# An antibody Fv against a YgdI/YgdR family lipoprotein

The Fv covers a mixed surface on a YgdI/YgdR family lipoprotein from Periweissella: a largely nonpolar helix, the acidic stretch leading into it, and a neighboring loop.

Target sequence: MLKKLLLIPLAATSGLLLAGCGSSTLDGSYKGHLNLIGTRSTETLEFNGHHVTALQNGAKTGETGTYVLNGKQVKLNIDNAHMTFNVTNHGNDLVVTDADGIKALAHGTPYLKIAGQ

Starting Fv: VH: EVQLQESGPSLVKPSQTLSLTCSVTGDSVTSNYWSWIRKFPGNKLEYMGYIYYDGYKKYHPSLKSRISITRDTSKNQYYLQLNSVTTEDTATYYCARTDEDYWGQGTSVTVSS VL: DIVLTQSPATLSVTPGDSVSLSCRASQSVSNYLHWYQQKSHESPRLLIKYASQSVSGIPSRFSGSGSGTDFTLSINSVETEDFGMYFCQQLKGRPITFGGGTKLEIK

Co-folded model of the target and the binder:
């Protein structure tokens, strides 16, 4: 019974994994070092499923947001503030290409994937 | 030390293009972010837009159809062009270095017939 | 656009008074809020960055507080050179916007 259900559900549920995991998500955490108007900080972006959370110096800075991965471009939205990245270095780097507000000054800054994630 | 100085006409006729120059000394226009900000009569401030050190630009959405911010790296200057001006564009215009809180002194521009 | 509403529009005080100026955002700006001072015929001057961080060269009588949508600039023991306009600025959203300002004037 369990092996029969595992074969059928695994084949049936592979649609969710294929639709959700293979083409549209990042996972793990990426860290950037920012210097914005004389203030230095570390920002970590934690990707989990279709959600992203920003931590500044280890502390959550707002609501959990969403993102879209389209090819090698990531567009995220946290608290109606948008950032866009190019995915480079075999997925290990997110390089800022655009941002709302003050984070626009981070254009060209790499966020590096944290090891073990 | 970084210094910014606005220059350009103080009077522009409606429907013409307002063109302003910011001359930068003490730093390069290719090494930082550079903005234009204006202050209307009645003390209302508007962040018009900026140019990134690599030449990429961002504009206030309400101005997008008629604003252009450009630079000339050989002269170490950056520019504001605002097309099709009306009397509502009468303001004091500032160039600014957004990451260091440096401002030009401002230049007063009147749009009038 | 994120609207910043400053109150009061005008605040009349005597030198030596302590005052608070309010800035309310139409949506959360986290701590991405700066305070500027602008005196007559001068360019704006940054007083407080990121809601509460001090700025080098600014007197310690200026302090900021708040996060999210509600922010306060406090001036402890106003001095005669403090009279002028005060603006909040948000740097979270697009476009970057300013509040309408509070005029601090002598009573």
């Amino acid at each position: 019974m369990l092996k029969k259900l595992l074969l059928i559900p695994l084949a049936a549920t592979s649609g969710l994994l294929l639709a959700g995991c293979g083409s549209s998500t990042l996972d793990g955490s990426y860290k950037g070092h920012l210097n914005l108007i004389g203030t230095r900080s570390t920002e970590t972006l934690e990707f989990n499923g279709h959600h992203v959370t920003a931590l500044q110096n280890g502390a959550k800075t707002g609501e959990t947001g969403t993102y879209v991965l389209n090819g090698k471009q990531v567009k995220l939205n946290i608290d109606n503030a948008h950032m866009t990245f190019n995915v480079t270095n075999h997925g290990n780097d997110l390089v800022v290409t655009d941002a709302d507000g003050i984070k626009a000054l981070a254009h060209g800054t790499p966020y590096l994937k944290i090891a073990g994630q | 030390e970084v210094q910014l100085q606005e220059s350009g006409p103080s009077l522009v006729k409606p429907s013409q293009t307002l063109s302003l120059t910011c001359s930068v000394t003490g730093d390069s226009v290719t090494s930082n972010y550079w903005s234009w900000i204006r202050k209307f009569p009645g003390n209302k401030l508007e962040y018009m837009g900026y140019i990134y050190y690599d030449g990429y630009k961002k504009y206030h959405p309400s101005l997008k159809s008629r604003i252009s911010i450009t630079r000339d790296t050989s002269k170490n200057q950056y520019y504001l062009q605002l097309n099709s001006v009306t009397t509502e564009d009468t303001a004091t215009y500032y160039c600014a270095r957004t990451d260091e809180d440096y401002w030009g002194q401002g230049t007063s521009v009147t749009v009038s017939s | 656009d994120i609207v910043l509403t400053q109150s009061p529009a005008t605040l009349s005080v005597t030198p030596g008074d302590s005052v608070s100026l309010s800035c309310r955002a139409s949506q959360s700006v986290s701590n991405y809020l700066h305070w500027y001072q602008q005196k007559s015929h001068e360019s704006p001057r940054l007083l407080i960055k990121y809601a509460s961080q001090s700025v080098s060269g600014i007197p310690s009588r200026f302090s900021g507080s708040g996060s999210g949508t509600d922010f306060t600039l406090s001036i402890n023991s106003v001095e005669t050179e403090d009279f002028g306009m005060y603006f909040c600025q948000q740097l979270k959203g697009r476009p970057i916007t300013f509040g309408g300002g509070t005029k601090l004037e002598i009573k």

Binder residues are labeled heavy or light and numbered sequentially along each chain; all others belong to the target. Initially, the heavy chain meets target D98, A104, L105 and H107, while the light chain covers L36, I37, T39 and much of the stretch from D98 to I102. Every structure and outcome here is computed, and none is measured. Each step is compared with the reference, the best design so far.

## Step 1: Heavy K58G

The heavy K58G mutant is predicted to be affinity-neutral. Glycine gives up the lysine's salt bridge to target D98, while heavy Y56 gains a hydrogen bond to the T97 backbone, which may compensate. The starting design remains the reference.

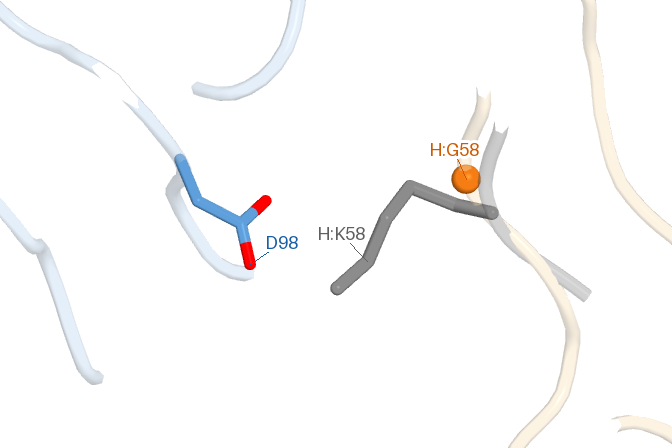
Heavy K58G beside target D98, with the old side chain gray, the new orange and the target blue. Here and below, any dashes link polar atoms that lie close in one sampled model; some don't hold up in repeat predictions, and the text doesn't count them.

## Step 2: Heavy D54Q and light R94P

The variant with heavy D54Q and light R94P is predicted to bind far less tightly than the reference. Heavy D54 normally hydrogen-bonds to target H107, and light R94 pairs with D98 and D100. The variant cannot be placed reliably and is dropped. Lost charge pairing is plausible, but either swap could be responsible.

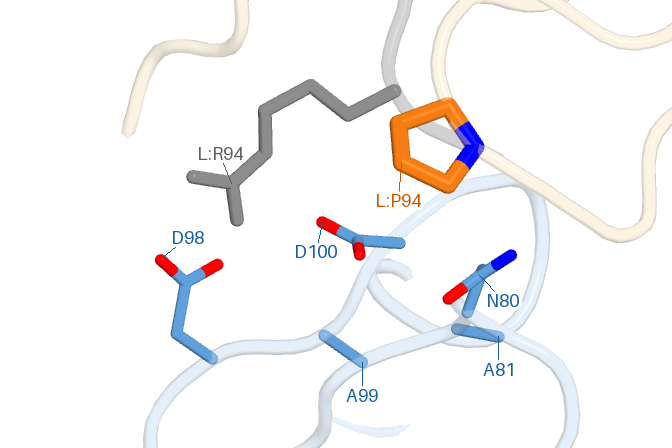
Light R94P with target N80, A81 and D98 to D100.

## Step 3: Light Y32F and L91G

The computed effect of light Y32F and L91G on binding is strongly detrimental. Both original side chains rest against target I102, and light L91 also bonds to it backbone to backbone. Glycine removes nonpolar bulk and may loosen the loop, though without a dependable model neither swap can be blamed. The reference stands.

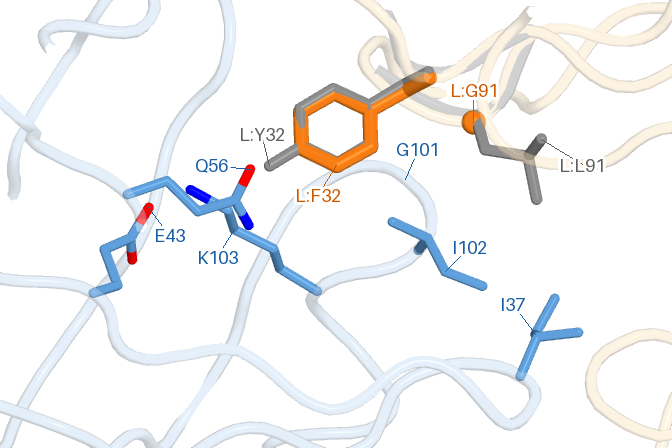
Light Y32F and L91G, laid onto the earlier pose, near target I37 and I102.

## Step 4: Heavy D99L

Heavy D99L is classed as neutral for predicted affinity. Aspartate only grazes target I37, whereas leucine reaches I37, I102 and L105. The nonpolar match looks suitable, so the contacts do not explain the lack of gain. The swap is not kept.

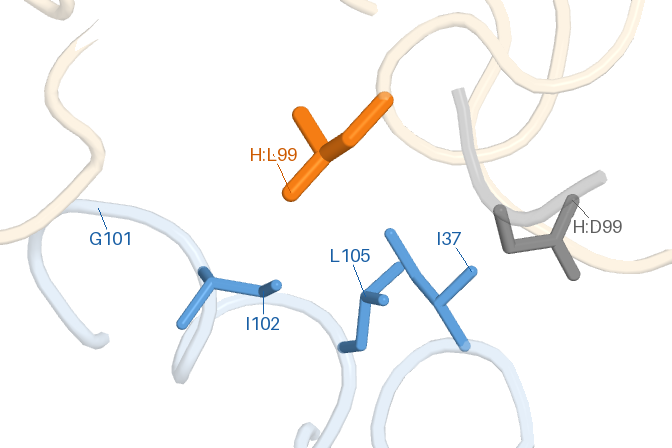
Heavy D99L among target I37, I102 and L105, with the old binder laid onto the new pose.

## Step 5: Heavy T98I and light L91V

With heavy T98I and light L91V, the Fv is expected to bind more tightly. Where threonine skims target I37, isoleucine settles against L105. Valine preserves leucine's packing and backbone bond with I102. Light Y50 gains packing against L36, and light H34 loses it against I37. Better nonpolar fit may explain the gain, although neither swap is tested alone. Both enter the reference.

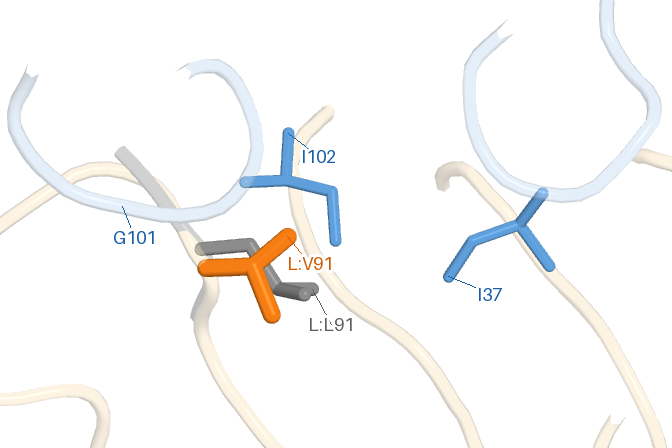
Light L91V with target I37, G101 and I102.

## Step 6: Light Y50Q and G93T

Light Y50Q and G93T have a strongly detrimental effect on predicted binding. The tyrosine lies against target L36 and T39 and bonds to the L36 backbone; the glycine brushes D100 and G101. Glutamine lacks the ring and threonine may crowd the loop, but the variant's placement is too uncertain to tell. Neither is kept.

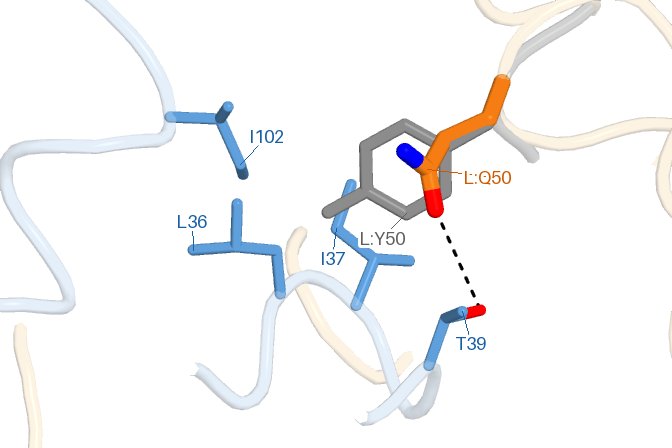
Light Y50Q with target L36, I37, T39 and I102.

## Step 7: Heavy D54P and K58I

The mutant carrying heavy D54P and K58I is predicted to be sharply affinity-reducing. Proline loses the hydrogen bond to target H107, isoleucine cannot form the D98 salt bridge, and heavy Y56 loses a bond to D98. New bonds from heavy Y33 and light R94, to the L105 and A99 backbones respectively, apparently fall short. Since step 1 tolerates removing the lysine, its charge alone is an unlikely explanation. The reference stays.

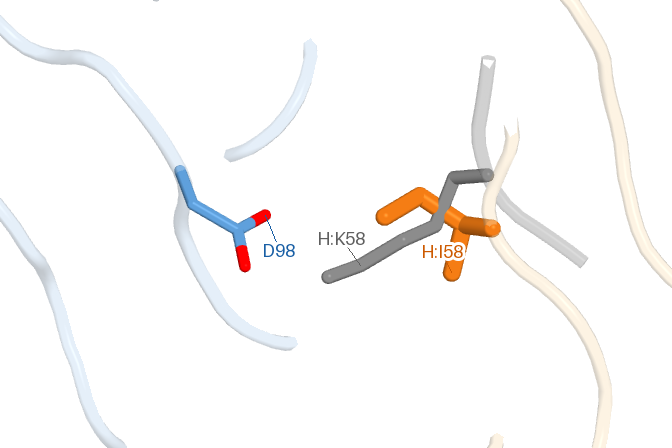
Heavy K58I beside target D98.

## Step 8: Heavy Y33F and K58R

The variant with heavy Y33F and K58R is predicted to bind more tightly. Phenylalanine maintains the contact with target L105. Arginine keeps the D98 salt bridge and adds packing there, while light R94 gains a bond to the A99 backbone. Arginine's broad charged group may suit this acidic stretch, but the credit belongs to the pair, and both are carried forward.

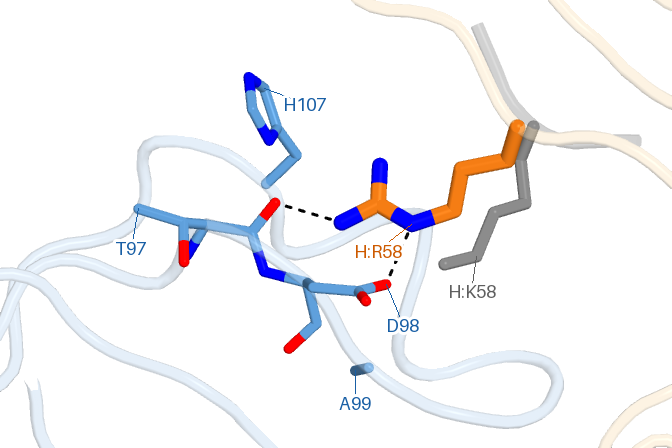
Heavy K58R with target T97, D98, A99 and H107.

## Step 9: Light R94D

The modeled effect of light R94D on binding is detrimental. Salt bridges to target D98 and D100 disappear, along with the A99 backbone bond, and a negative charge now sits beside D100. The aspartate bonds to the G101 backbone and heavy R58 picks up D100, but heavy Y52 and light G93 lose bonds to the target backbone. Charge mismatch is the likely cause, and the arginine stays.

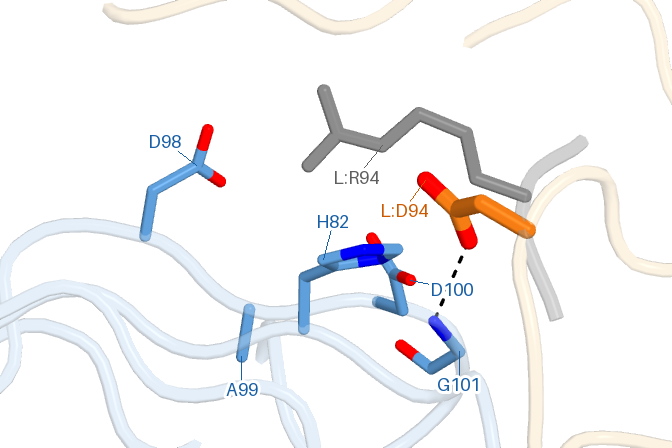
Light R94D with target H82 and D98 to G101.

## Step 10: Heavy Y52F and D54L

Heavy Y52F with D54L is classed as greatly reducing predicted affinity. In the reference, the tyrosine contacts target A104 and H107 and hydrogen-bonds to the A104 backbone, while the aspartate bonds to H107. Neither new side chain can make such bonds, which may matter, although no trustworthy arrangement emerges. The pair is discarded.

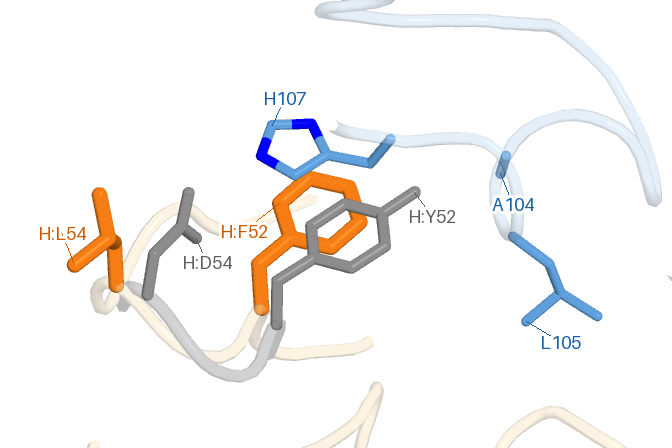
Heavy Y52F and D54L, laid onto the earlier pose, with target A104, L105 and H107.

## Step 11: Heavy F33L and light G93P

With heavy F33L and light G93P, the Fv is expected to bind far less tightly. The phenylalanine normally covers target L105, and the glycine shares a backbone hydrogen bond with G101. Leucine offers less surface and proline may distort the loop, but the modeled complex is too doubtful to separate these effects. The reference is unchanged.

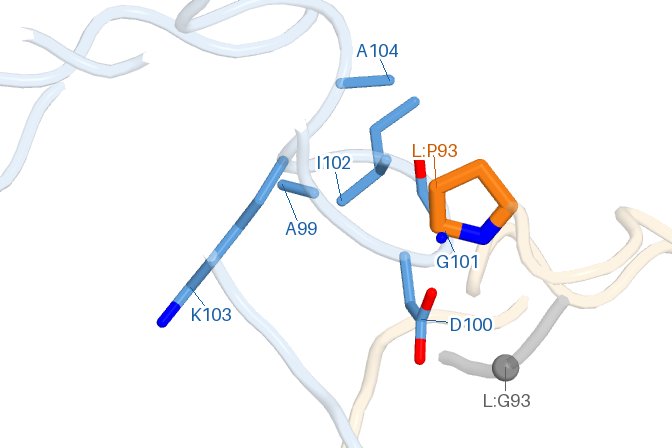
Light G93P, laid onto the earlier pose, along target A99 to A104.

## Step 12: Light Y32I

The effect of light Y32I on predicted binding is severely detrimental. Isoleucine still touches target I102, yet light K49 loses its I37 backbone bond, light Y50 its L36 packing, and heavy Y50 its A104 packing. Heavy Y53 gains contact with G108, and heavy I98 with I37. These scattered changes suggest that the ring helps orient the whole Fv. Tyrosine is retained.

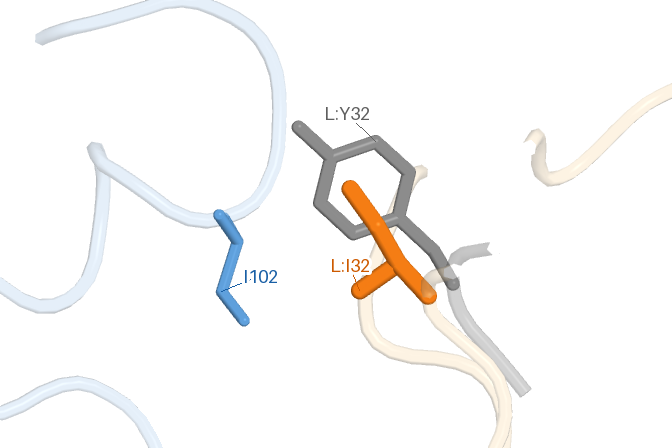
Light Y32I beside target I102, with the old binder laid onto the new pose.

## Step 13: Heavy Y50F

The heavy Y50F mutant is predicted to be affinity-enhancing. The ring stays against target A104, now joined by heavy F33 and Y56. Heavy R58 gains a bond to the A99 backbone, while heavy Y52 loses its bond to the A104 backbone. Removing the hydroxyl probably lets the rings close around the small, nonpolar alanine. This variant becomes the reference.

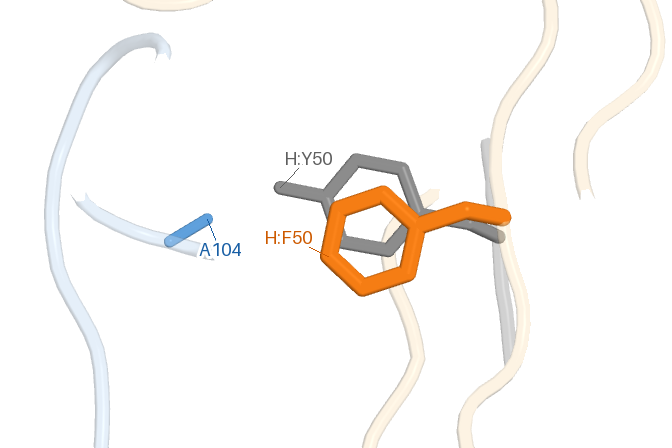
Heavy Y50F beside target A104.

## Step 14: Light Y50E and R94S

The variant with light Y50E and R94S is predicted to bind much more weakly. It removes both the ring spanning target L36, I37 and T39 and the charge paired with D98 and D100. Losing two anchors could account for this, though the variant has no reliable placement. Neither swap is adopted.

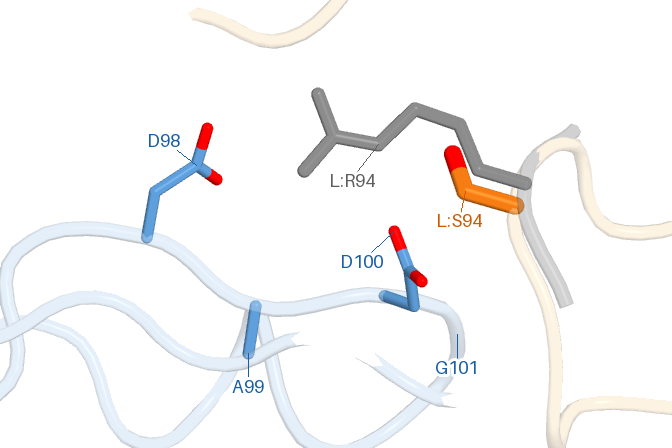
Light R94S with target D98 to G101.

## Step 15: Heavy Y52F and light H34Y

The computed effect of heavy Y52F and light H34Y on binding is detrimental. Phenylalanine keeps target H107 and adds A104 and L105, while the new tyrosine turns a glancing I37 contact into packing. However, heavy F33 and Y56 leave A104, and light Y50 loses its L36 packing. The new contacts may displace more useful ones, with either swap responsible. The reference holds.

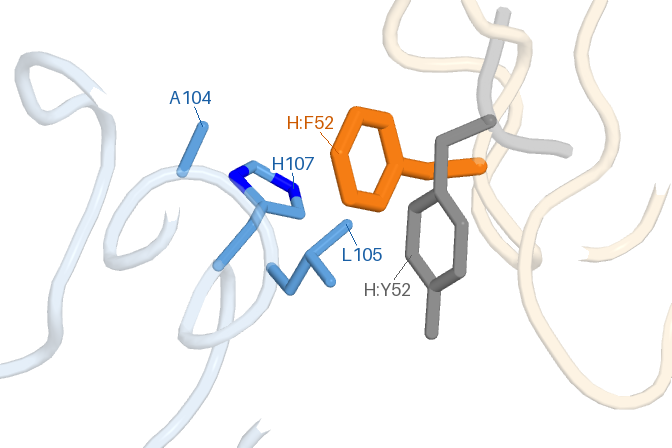
Heavy Y52F with target A104, L105 and H107.

## The final design

The best design carries heavy Y33F, Y50F, K58R and T98I with light L91V, and is predicted to bind far better than the starting Fv.

Final Fv: VH: EVQLQESGPSLVKPSQTLSLTCSVTGDSVTSNFWSWIRKFPGNKLEYMGFIYYDGYKRYHPSLKSRISITRDTSKNQYYLQLNSVTTEDTATYYCARIDEDYWGQGTSVTVSS VL: DIVLTQSPATLSVTPGDSVSLSCRASQSVSNYLHWYQQKSHESPRLLIKYASQSVSGIPSRFSGSGSGTDFTLSINSVETEDFGMYFCQQVKGRPITFGGGTKLEIK

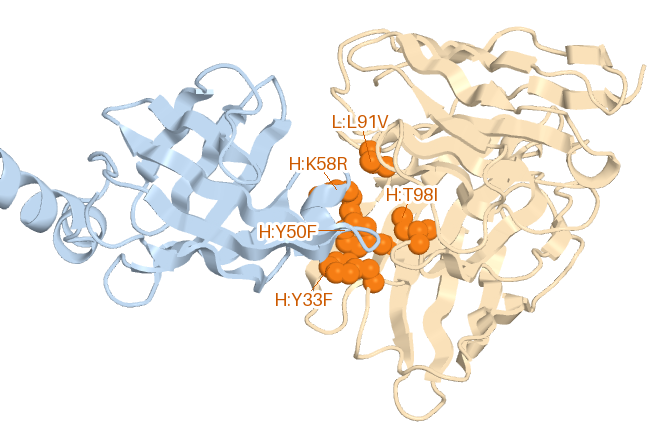
The final complex, with the target pale blue, the binder pale orange and the changed side chains as orange spheres.

## What this target wants

The predictions favor nonpolar side chains around the target helix: phenylalanines at heavy 33 and 50 over A104 and L105, and isoleucine at heavy 98 together with valine at light 91. Of the retained swaps, only heavy Y50F is shown to help alone. The predictions also favor arginines at heavy 58 and light 94 facing the acidic D98 and D100 stretch, light Y32 against I102, and light Y50 across L36, I37 and T39.

They disfavor an acid at light 94 and isoleucine at light 32. Paired swaps suggest, less directly, preserving heavy D54 and Y52 beside H107, keeping glycine at light 93, and avoiding proline in the contacting loops. Extra nonpolar contact, as at heavy 99, does not by itself improve predicted binding.